Client: A helical glutamate, hydrogen-bonded to my nanobody's CDR2 backbone, stands out in the modelled site on this Bacillaceae sporulation protein.

The target is: MERVSKNLTFERDGLMDRTIGYLREIISNYTDQYPEAQEIYNKIKSGHFHSEEELVNKLSGKEARLLNHILPQEIKHAKEASDTERVTQLSEVYELILI

The starting nanobody is: QVQLVESGGGLVQAGGSLRLSCAVSGRTDSVRTVGWFRQAPGKEREFVAGIFWIAGITYVADSAKGRFTISRDNAKNSVYLQMDSLKPEDTALYYCAAATRPRGYGINSEERYDYWGQGTQVTVSS

Predicted structure:
Amino acid sequence: MERVSKNLTFERDGLMDRTIGYLREIISNYTDQYPEAQEIYNKIKSGHFHSEEELVNKLSGKEARLLNHILPQEIKHAKEASDTERVTQLSEVYELILI
Amino acid sequence: QVQLVESGGGLVQAGGSLRLSCAVSGRTDSVRTVGWFRQAPGKEREFVAGIFWIAGITYVADSAKGRFTISRDNAKNSVYLQMDSLKPEDTALYYCAAATRPRGYGINSEERYDYWGQGTQVTVSS
């Protein structure tokens, strides 16, 4: 028997919106330096993603490499701020890039 | 599908140290995070520290920050909690837990973890 919790469904949808927001914020700081940052920004601005896996699957190799470069420092900043949600969401994306 | 066995608990004097171990077995390729939780008598279970399985990113609860360190040995599929400068308030049953389907829950949330060990007792005397 399959059950979907109302709370789990709403939390999943809201977490993708927050994950997209976090990613958009951090990537916007790199668009002047890296053309692939602008590409990532455009993808996350225009897209609706149902999961982090879907988002990561849409990235080119260059885009994934850029995120691999910047995410560790952004995660470190979130830890210093005790921002558990940001740590969790950015780390989930980072894990998928490393697979 | 995932089994967790804690060890390393015991009795220690305040100011001392202990190292807890969590042996993770079974479908370890499905593990996304491992966390340590603790429960003192009469209190709710609370998050202590967690580690992301692939990247090794760690997060430690504020009450343990600077005193406890979580780490992983990939070769052994083991996760460790190094506990230094122990206080009587650290006395609790310590559980290791694994998340295979996080479902968007934070690393510090009990709901994230779908497999749990039986716990190992840590007792810190004055």

Consultant: That is target Glu95. CDR2 also covers target Ile75, Val87 and Tyr94, while CDR3 reaches Thr88 and Glu92. Numbering is sequential along each chain, not by an antibody scheme. All structures and outcomes here are computed predictions, untested by experiment.

Client: The first round is Y105L/G106N/N108G. Binder Tyr105 and Gly106 graze target Thr88, and Asn108 rests on target Thr84. Would this variant outcompete the starting nanobody?

Consultant: Yes, it is predicted to. Asn106 lies against target Thr84 and hydrogen-bonds to it and Glu85. Leu105 still grazes target Thr88, Gly108 has no steady partner, and binder Tyr59 loses its bond to Thr84. The new amide may suit this polar patch, though its effect isn't isolated. All three mutations carry forward as the parent sequence.

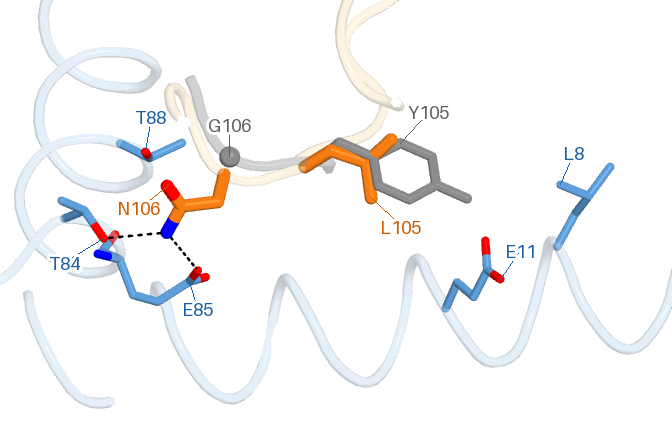
G106N and Y105L near target Thr84, Glu85 and Thr88, with old side chains gray, new ones orange and target residues blue. Only one of the repeated predictions is pictured each time, with dashes for its possible hydrogen bonds; the text counts only contacts that most of the models share.

Client: How would R32N/I57W/Y59W change engagement? Arg32 now just brushes target Glu95, Ile57 sits on target Ile75 and Tyr94, and Tyr59 covers target Lys79, Thr84 and Val87.

Consultant: It greatly weakens predicted engagement. The nanobody cannot be placed reliably, so new contacts are unknown. Two tryptophans may be too bulky for this surface.

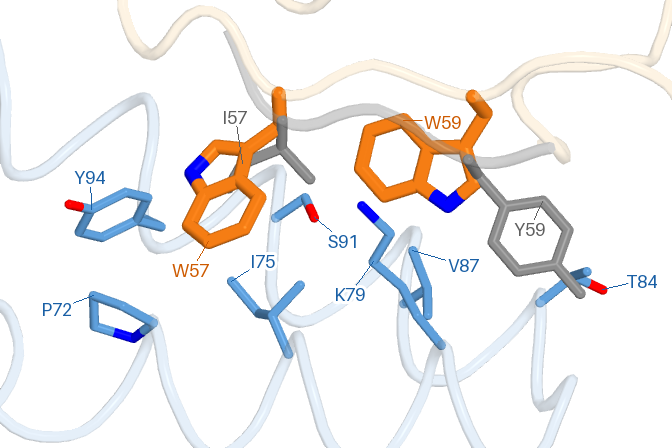
Y59W and I57W with target Ile75, Lys79, Val87 and Tyr94.

Client: Say what A55T/I57S does to the interaction. Ala55 touches target Tyr94 and Glu95, bonding to the latter through its backbone; Ile57 meets target Ile75 and Tyr94.

Consultant: It loosens the modelled interaction severely. Thr55 keeps alanine's contacts and adds a hydrogen bond to target Glu95, while Ser57 bonds to target Lys79. Binder Asn106 loses target Glu85. The new polar contacts probably cannot repay the loss of isoleucine's hydrophobic packing.

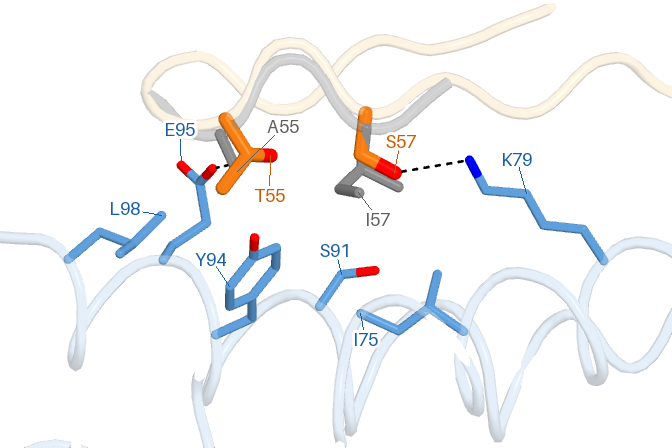
A55T and I57S with target Ile75, Lys79, Tyr94 and Glu95.

Client: Would Y59F/G104W/R112Y outcompete the parent sequence? Tyr59 covers target Lys79, Thr84 and Val87, Gly104's backbone bonds to target Gln89, and Arg112 forms a salt bridge with target Glu92.

Consultant: No, it is predicted to lose heavily, and no dependable arrangement emerges. Tyrosine cannot replace arginine's charge, and tryptophan may crowd the loop at 104.

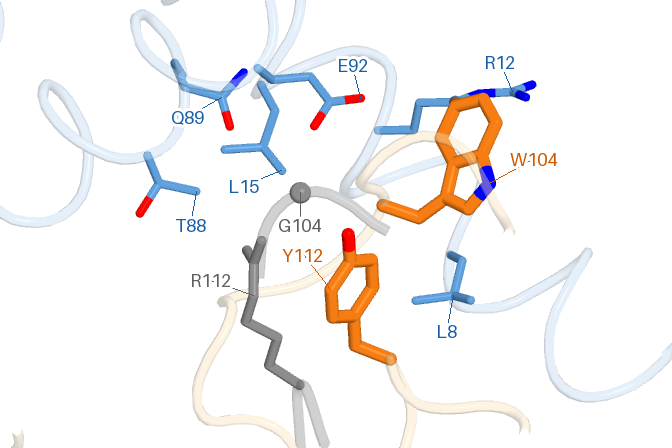
G104W and R112Y with target Leu15, Gln89 and Glu92.

Client: How would I54R/G104L affect engagement? Ile54 holds target Glu95 through packing and a backbone hydrogen bond; Gly104 bonds to target Gln89.

Consultant: Computed engagement falls sharply. Arg54 keeps the backbone bond but leans on target Ile99. Leu104 reaches target Arg12, Leu15, Met16 and Glu52, yet the Gln89 bond disappears, as do binder Asn106's hydrogen bonds. Accommodating leucine may pull CDR3 off its polar partners.

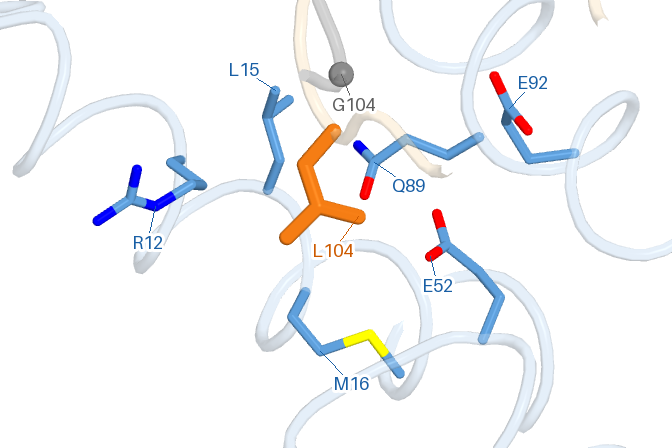
G104L with target Arg12, Leu15, Met16 and Glu52.

Client: What does G104E/I107T/R112N do to the interaction? The backbones of Gly104 and Ile107 bond to target Gln89 and Thr88 respectively, and Arg112 pairs with target Glu92.

Consultant: It is expected to loosen it drastically. The nanobody shifts: Glu104 skims target Leu98 and Ile99, Thr107 and Asn112 find no lasting partners, and binder Tyr59 leaves its patch. Adding an acid while removing a positive charge probably suits this glutamate-rich helix poorly.

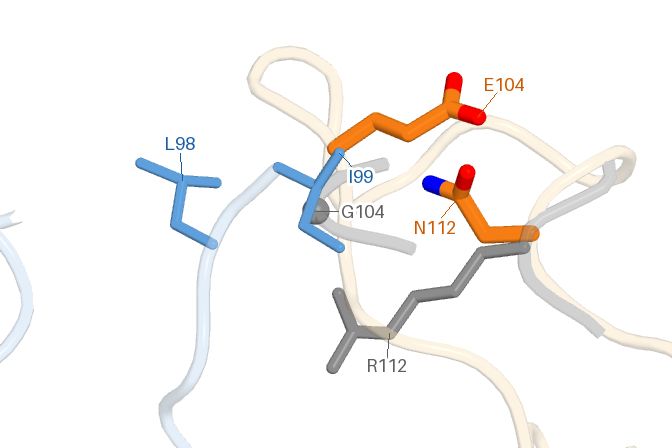
G104E and R112N near target Leu98 and Ile99, with the old binder laid onto the new pose.

Client: Would I54T/I57S/P102V beat the parent sequence? Ile54 holds target Glu95, Ile57 lies over target Ile75 and Tyr94, and Pro102 rests against target Glu92.

Consultant: No, the prediction puts it far behind, with a placement too uncertain to read. Trading two isoleucines for small polar residues probably strips packing from CDR2, and losing proline may reshape CDR3.

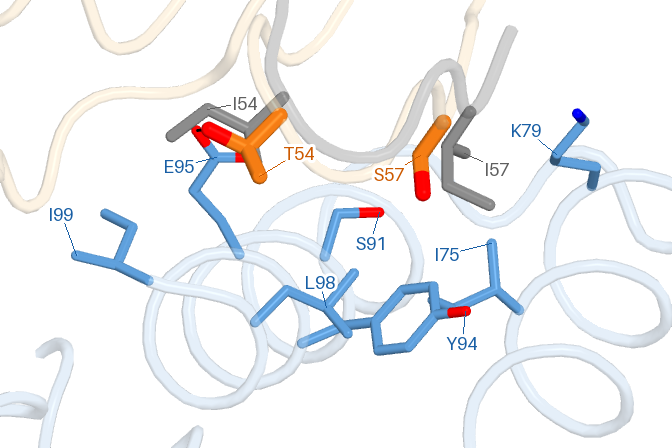
I54T and I57S with target Ile75, Tyr94 and Glu95.

Client: How would I54Y/G104E/N106M change engagement? The outgoing residues bond to target Glu95, Gln89, and the Thr84 and Glu85 pair, respectively.

Consultant: Modelled engagement is much weaker. In a shifted pose, Tyr54 keeps target Glu95 and adds Ile99, Glu104 grazes target Arg12 and Leu15, and Met106 rests on that leucine. Binder Ile57 loses target Tyr94, and Tyr59 loses target Lys79 and Val87. CDR3's hydrogen bonds may help position the whole interface.

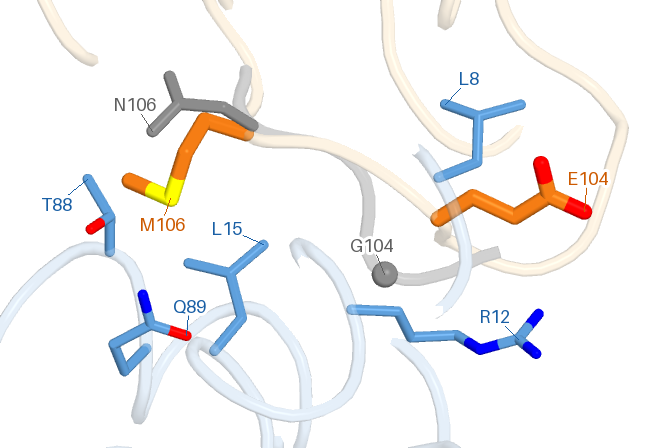
N106M and G104E near target Arg12, Leu15 and Gln89, with the old binder laid onto the new pose.

Client: Say what F52N/W53M does to the interaction. Phe52 lies across target Ser91 and Glu95, and Trp53's backbone bonds to that glutamate.

Consultant: It greatly loosens the predicted interaction, leaving no trustworthy pose. Asparagine probably cannot cover the helix as a flat ring does, and the tryptophan may help support CDR2's shape.

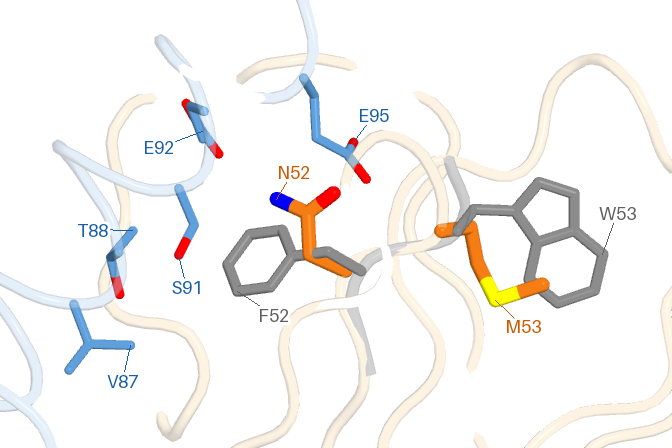
F52N and W53M near target Ser91, Glu92 and Glu95, with the variant laid onto the parent's pose.

Client: Would R32L/I54T/R103K outcompete the parent sequence? Arg32 brushes target Glu95, Ile54 holds the same residue, and Arg103 just reaches target Leu15.

Consultant: No, it is expected to lose by a wide margin. Leu32 skims target Glu95, Leu96 and Ile99, and Lys103 skims target Leu15 and Glu92. Thr54 keeps its backbone bond, adds another bond to target Glu95 and meets Leu98. Binder Tyr59 loses target Lys79, but other packing grows, so the contacts don't readily explain the drop.

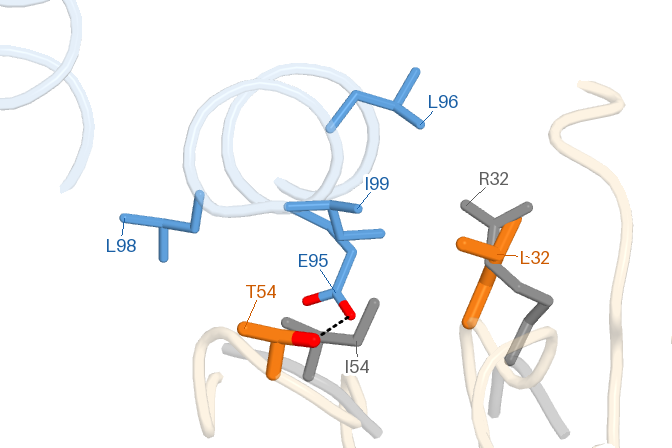
I54T and R32L with target Glu95, Leu96, Leu98 and Ile99.

Client: How would A55R/I107L change engagement? Ala55 sits against target Tyr94 and Glu95, and Ile107's backbone bonds to target Thr88.

Consultant: It strengthens predicted engagement. Arg55 retains alanine's contacts and adds hydrogen bonds to target Asn68 and the backbones of target Tyr94 and Ile97. Leu107 keeps the Thr88 bond, while binder Tyr59 regains its bond to target Thr84 and binder Asn106 loses its own. Arginine's long, positive side chain plausibly suits the carbonyls exposed where the helix ends, though leucine may contribute too. Both mutations join the parent sequence.

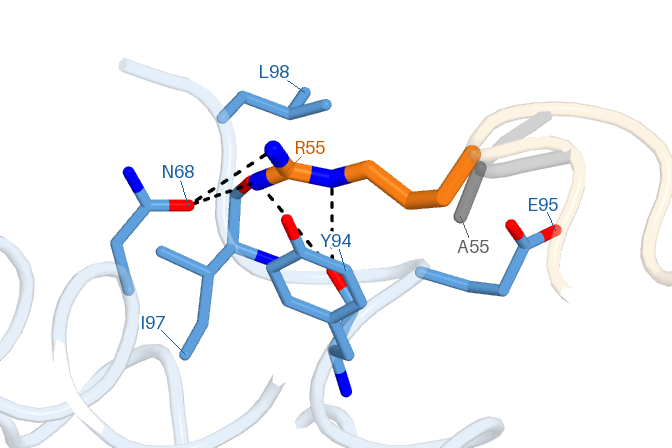
A55R with target Asn68, Tyr94, Glu95 and Ile97.

Client: What does F52T/R55N do to the interaction? Phe52 covers target Ser91 and Glu95, and Arg55 bonds to target Asn68, Tyr94, Glu95 and Ile97.

Consultant: The computed interaction is far looser, and no clear docking emerges. Asparagine is probably too short to span arginine's partners, and threonine offers much less surface than phenylalanine.

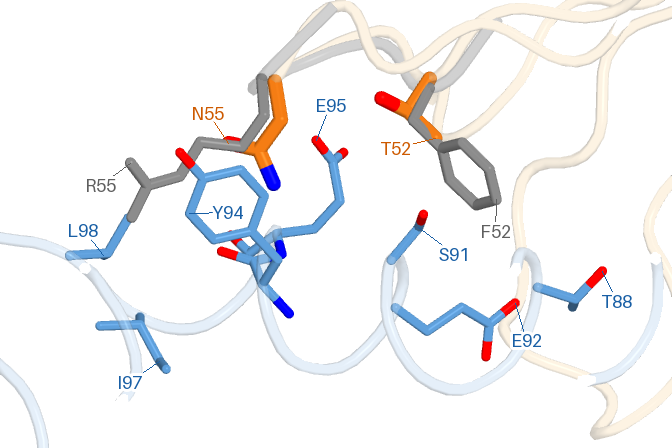
R55N and F52T near target Ser91, Tyr94, Glu95 and Ile97, with the variant laid onto the parent's pose.

Client: Would F52R/G104D/R112T outcompete the parent sequence? Phe52 rests on target Ser91 and Glu95, Gly104 bonds to target Gln89, and Arg112 pairs with target Glu92.

Consultant: No, it is predicted to fall far short, and its position is unresolved. The ring, the glycine and the salt-bridging arginine go together, so any of those losses could be responsible.

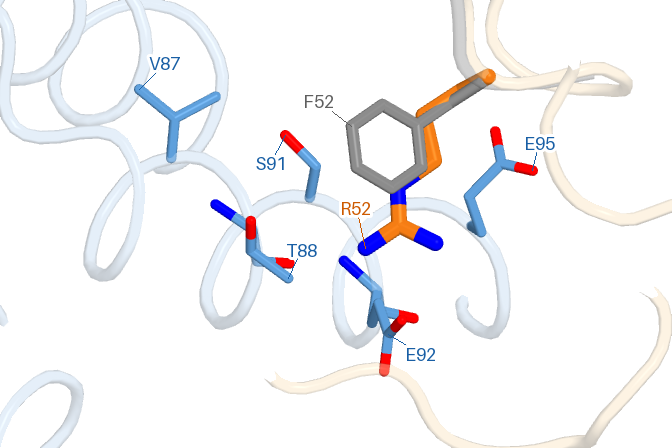
F52R near target Ser91, Glu92 and Glu95, with the variant laid onto the parent's pose.

Client: How would I54F/G104A alter engagement? Ile54 lies against target Glu95 and bonds to it, while Gly104 bonds to target Gln89.

Consultant: It weakens modelled engagement. Both backbone bonds survive, Phe54 still covers target Glu95, and Ala104 meets target Leu15, but binder Pro102 comes off target Glu92. Even a methyl group at 104 may nudge CDR3 aside, although phenylalanine could share the blame.

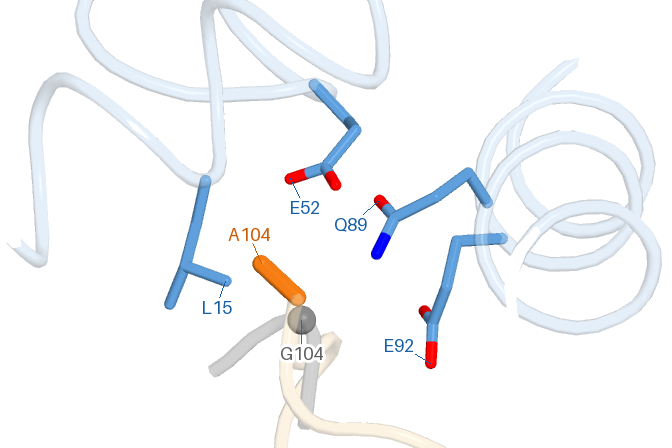
G104A with target Leu15, Glu52, Gln89 and Glu92.

Client: Say what R55F/Y59E does to the interaction. Arg55 ties target Asn68 to the helix end; Tyr59 covers target Lys79, Ser82, Thr84 and Val87, bonding to the threonine.

Consultant: It loosens the predicted interaction severely, with no pose reliable enough to describe. Phenylalanine cannot donate arginine's hydrogen bonds, and glutamate is probably a poor substitute for tyrosine's broad ring, despite the nearby lysine.

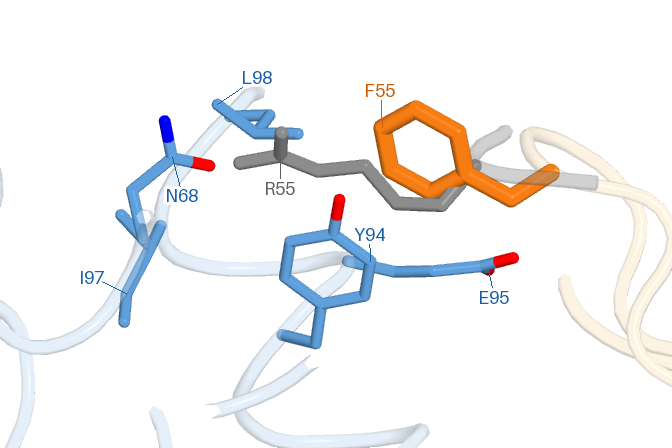
R55F with target Asn68, Tyr94, Glu95 and Ile97.

Client: Would Y59D/R112Y beat the parent sequence? Tyr59 occupies that same patch around target Thr84, and Arg112 makes the salt bridge to target Glu92.

Consultant: No, it is expected to lose heavily, and where it would sit is unclear. Aspartate likely leaves the patch uncovered, and both mutations make the binder more negative against an acidic helix.

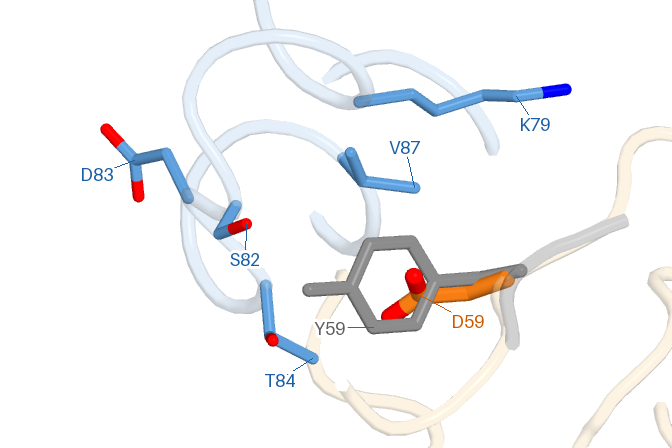
Y59D near target Lys79, Asp83, Thr84 and Val87, with the variant laid onto the parent's pose.

Client: How would R55K/L105Y/N106G change engagement? Arg55 bonds to target Asn68 and the helix end, Leu105 grazes target Thr88, and Asn106 rests on target Thr84 while bonding to Glu85.

Consultant: Computed engagement weakens. Lys55 still bonds to the backbones of target Tyr94 and Ile97 but misses Asn68. Binder Tyr105 and Gly106 only brush target Thr88, and binder Pro102 loses target Glu92. Lysine's single amine seems to do only part of arginine's job, and removing the amide at 106 may cost something too.

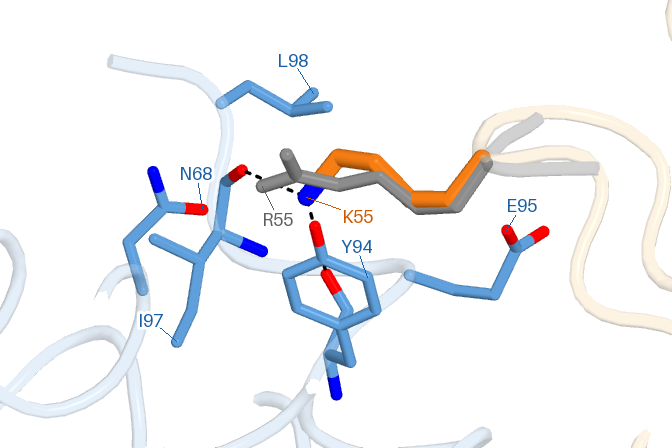
R55K with target Asn68, Tyr94 and Ile97.

Client: What does F52W/N106G do to the interaction? Phe52 meets target Ser91 and Glu95, and Asn106 meets target Thr84 and Glu85.

Consultant: It greatly loosens the modelled interaction. Trp52 keeps those partners and adds target Val87 and Thr88, while Gly106 merely skims that threonine. Binder Asp62 loses its bond to target Ser82, and binder Pro102 leaves target Glu92. Since N106G also appears in the previous round's milder decline, the larger ring may be wedging the surfaces apart.

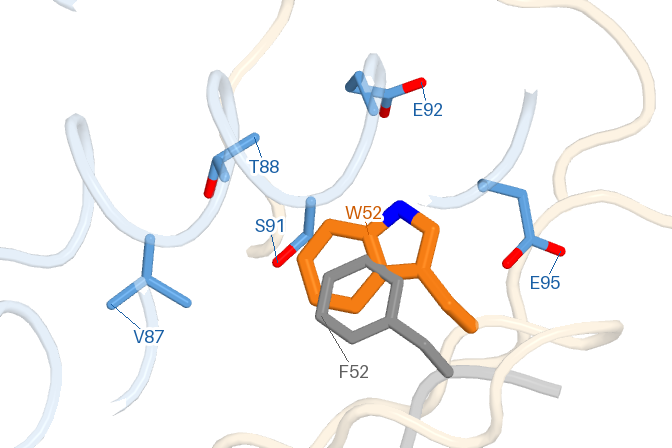
F52W with target Val87, Thr88, Ser91 and Glu95.

Client: Which design comes out best overall?

Consultant: The one carrying A55R/Y105L/G106N/I107L/N108G. It is predicted to bind better than the starting nanobody, and its interface is modelled with confidence.

Its sequence is: QVQLVESGGGLVQAGGSLRLSCAVSGRTDSVRTVGWFRQAPGKEREFVAGIFWIRGITYVADSAKGRFTISRDNAKNSVYLQMDSLKPEDTALYYCAAATRPRGLNLGSEERYDYWGQGTQVTVSS

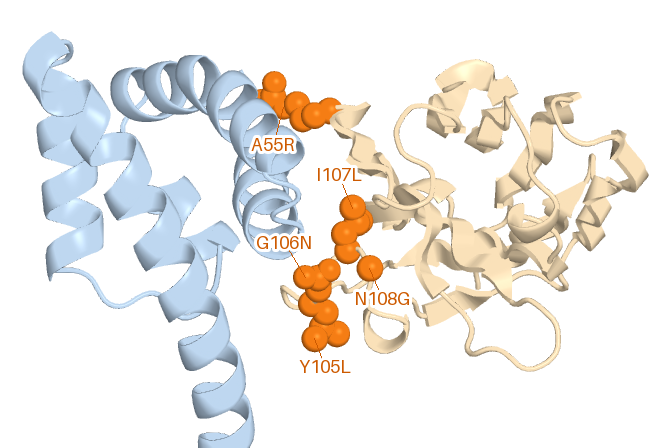
The whole final complex, with the target pale blue, the binder pale orange and side chains that differ from the start as orange spheres.

Client: So what does this target want from a binder?

Consultant: The predictions favor close packing and hydrogen bonding along the target helix from Thr84 to Glu95. In CDR2, that means a long, positive hydrogen-bond donor at 55, preferably arginine, to reach target Asn68 and the backbone at the helix end. Around it, they favor phenylalanine at 52 over target Ser91 and Glu95, hydrophobic isoleucines at 54 and 57 against target Glu95 and Tyr94, and tyrosine at 59, whose ring and hydroxyl suit the patch around target Thr84.

In CDR3, they favor proline at 102 and a positive arginine at 112 for target Glu92, glycine at 104 beside target Gln89, and a small amide at 106 for target Thr84 and Glu85. Position 107 holds target Thr88 through its backbone with either isoleucine or leucine.

Because every round combines mutations, these individual preferences are inferences. On that evidence, avoid any side chain at 104, acids at 59, tryptophan at 52, 57 or 59, small polar replacements for CDR2's hydrophobic residues, and loss of the charge at 112. Extra contacts tend not to help in these predictions when they displace those already holding the helix.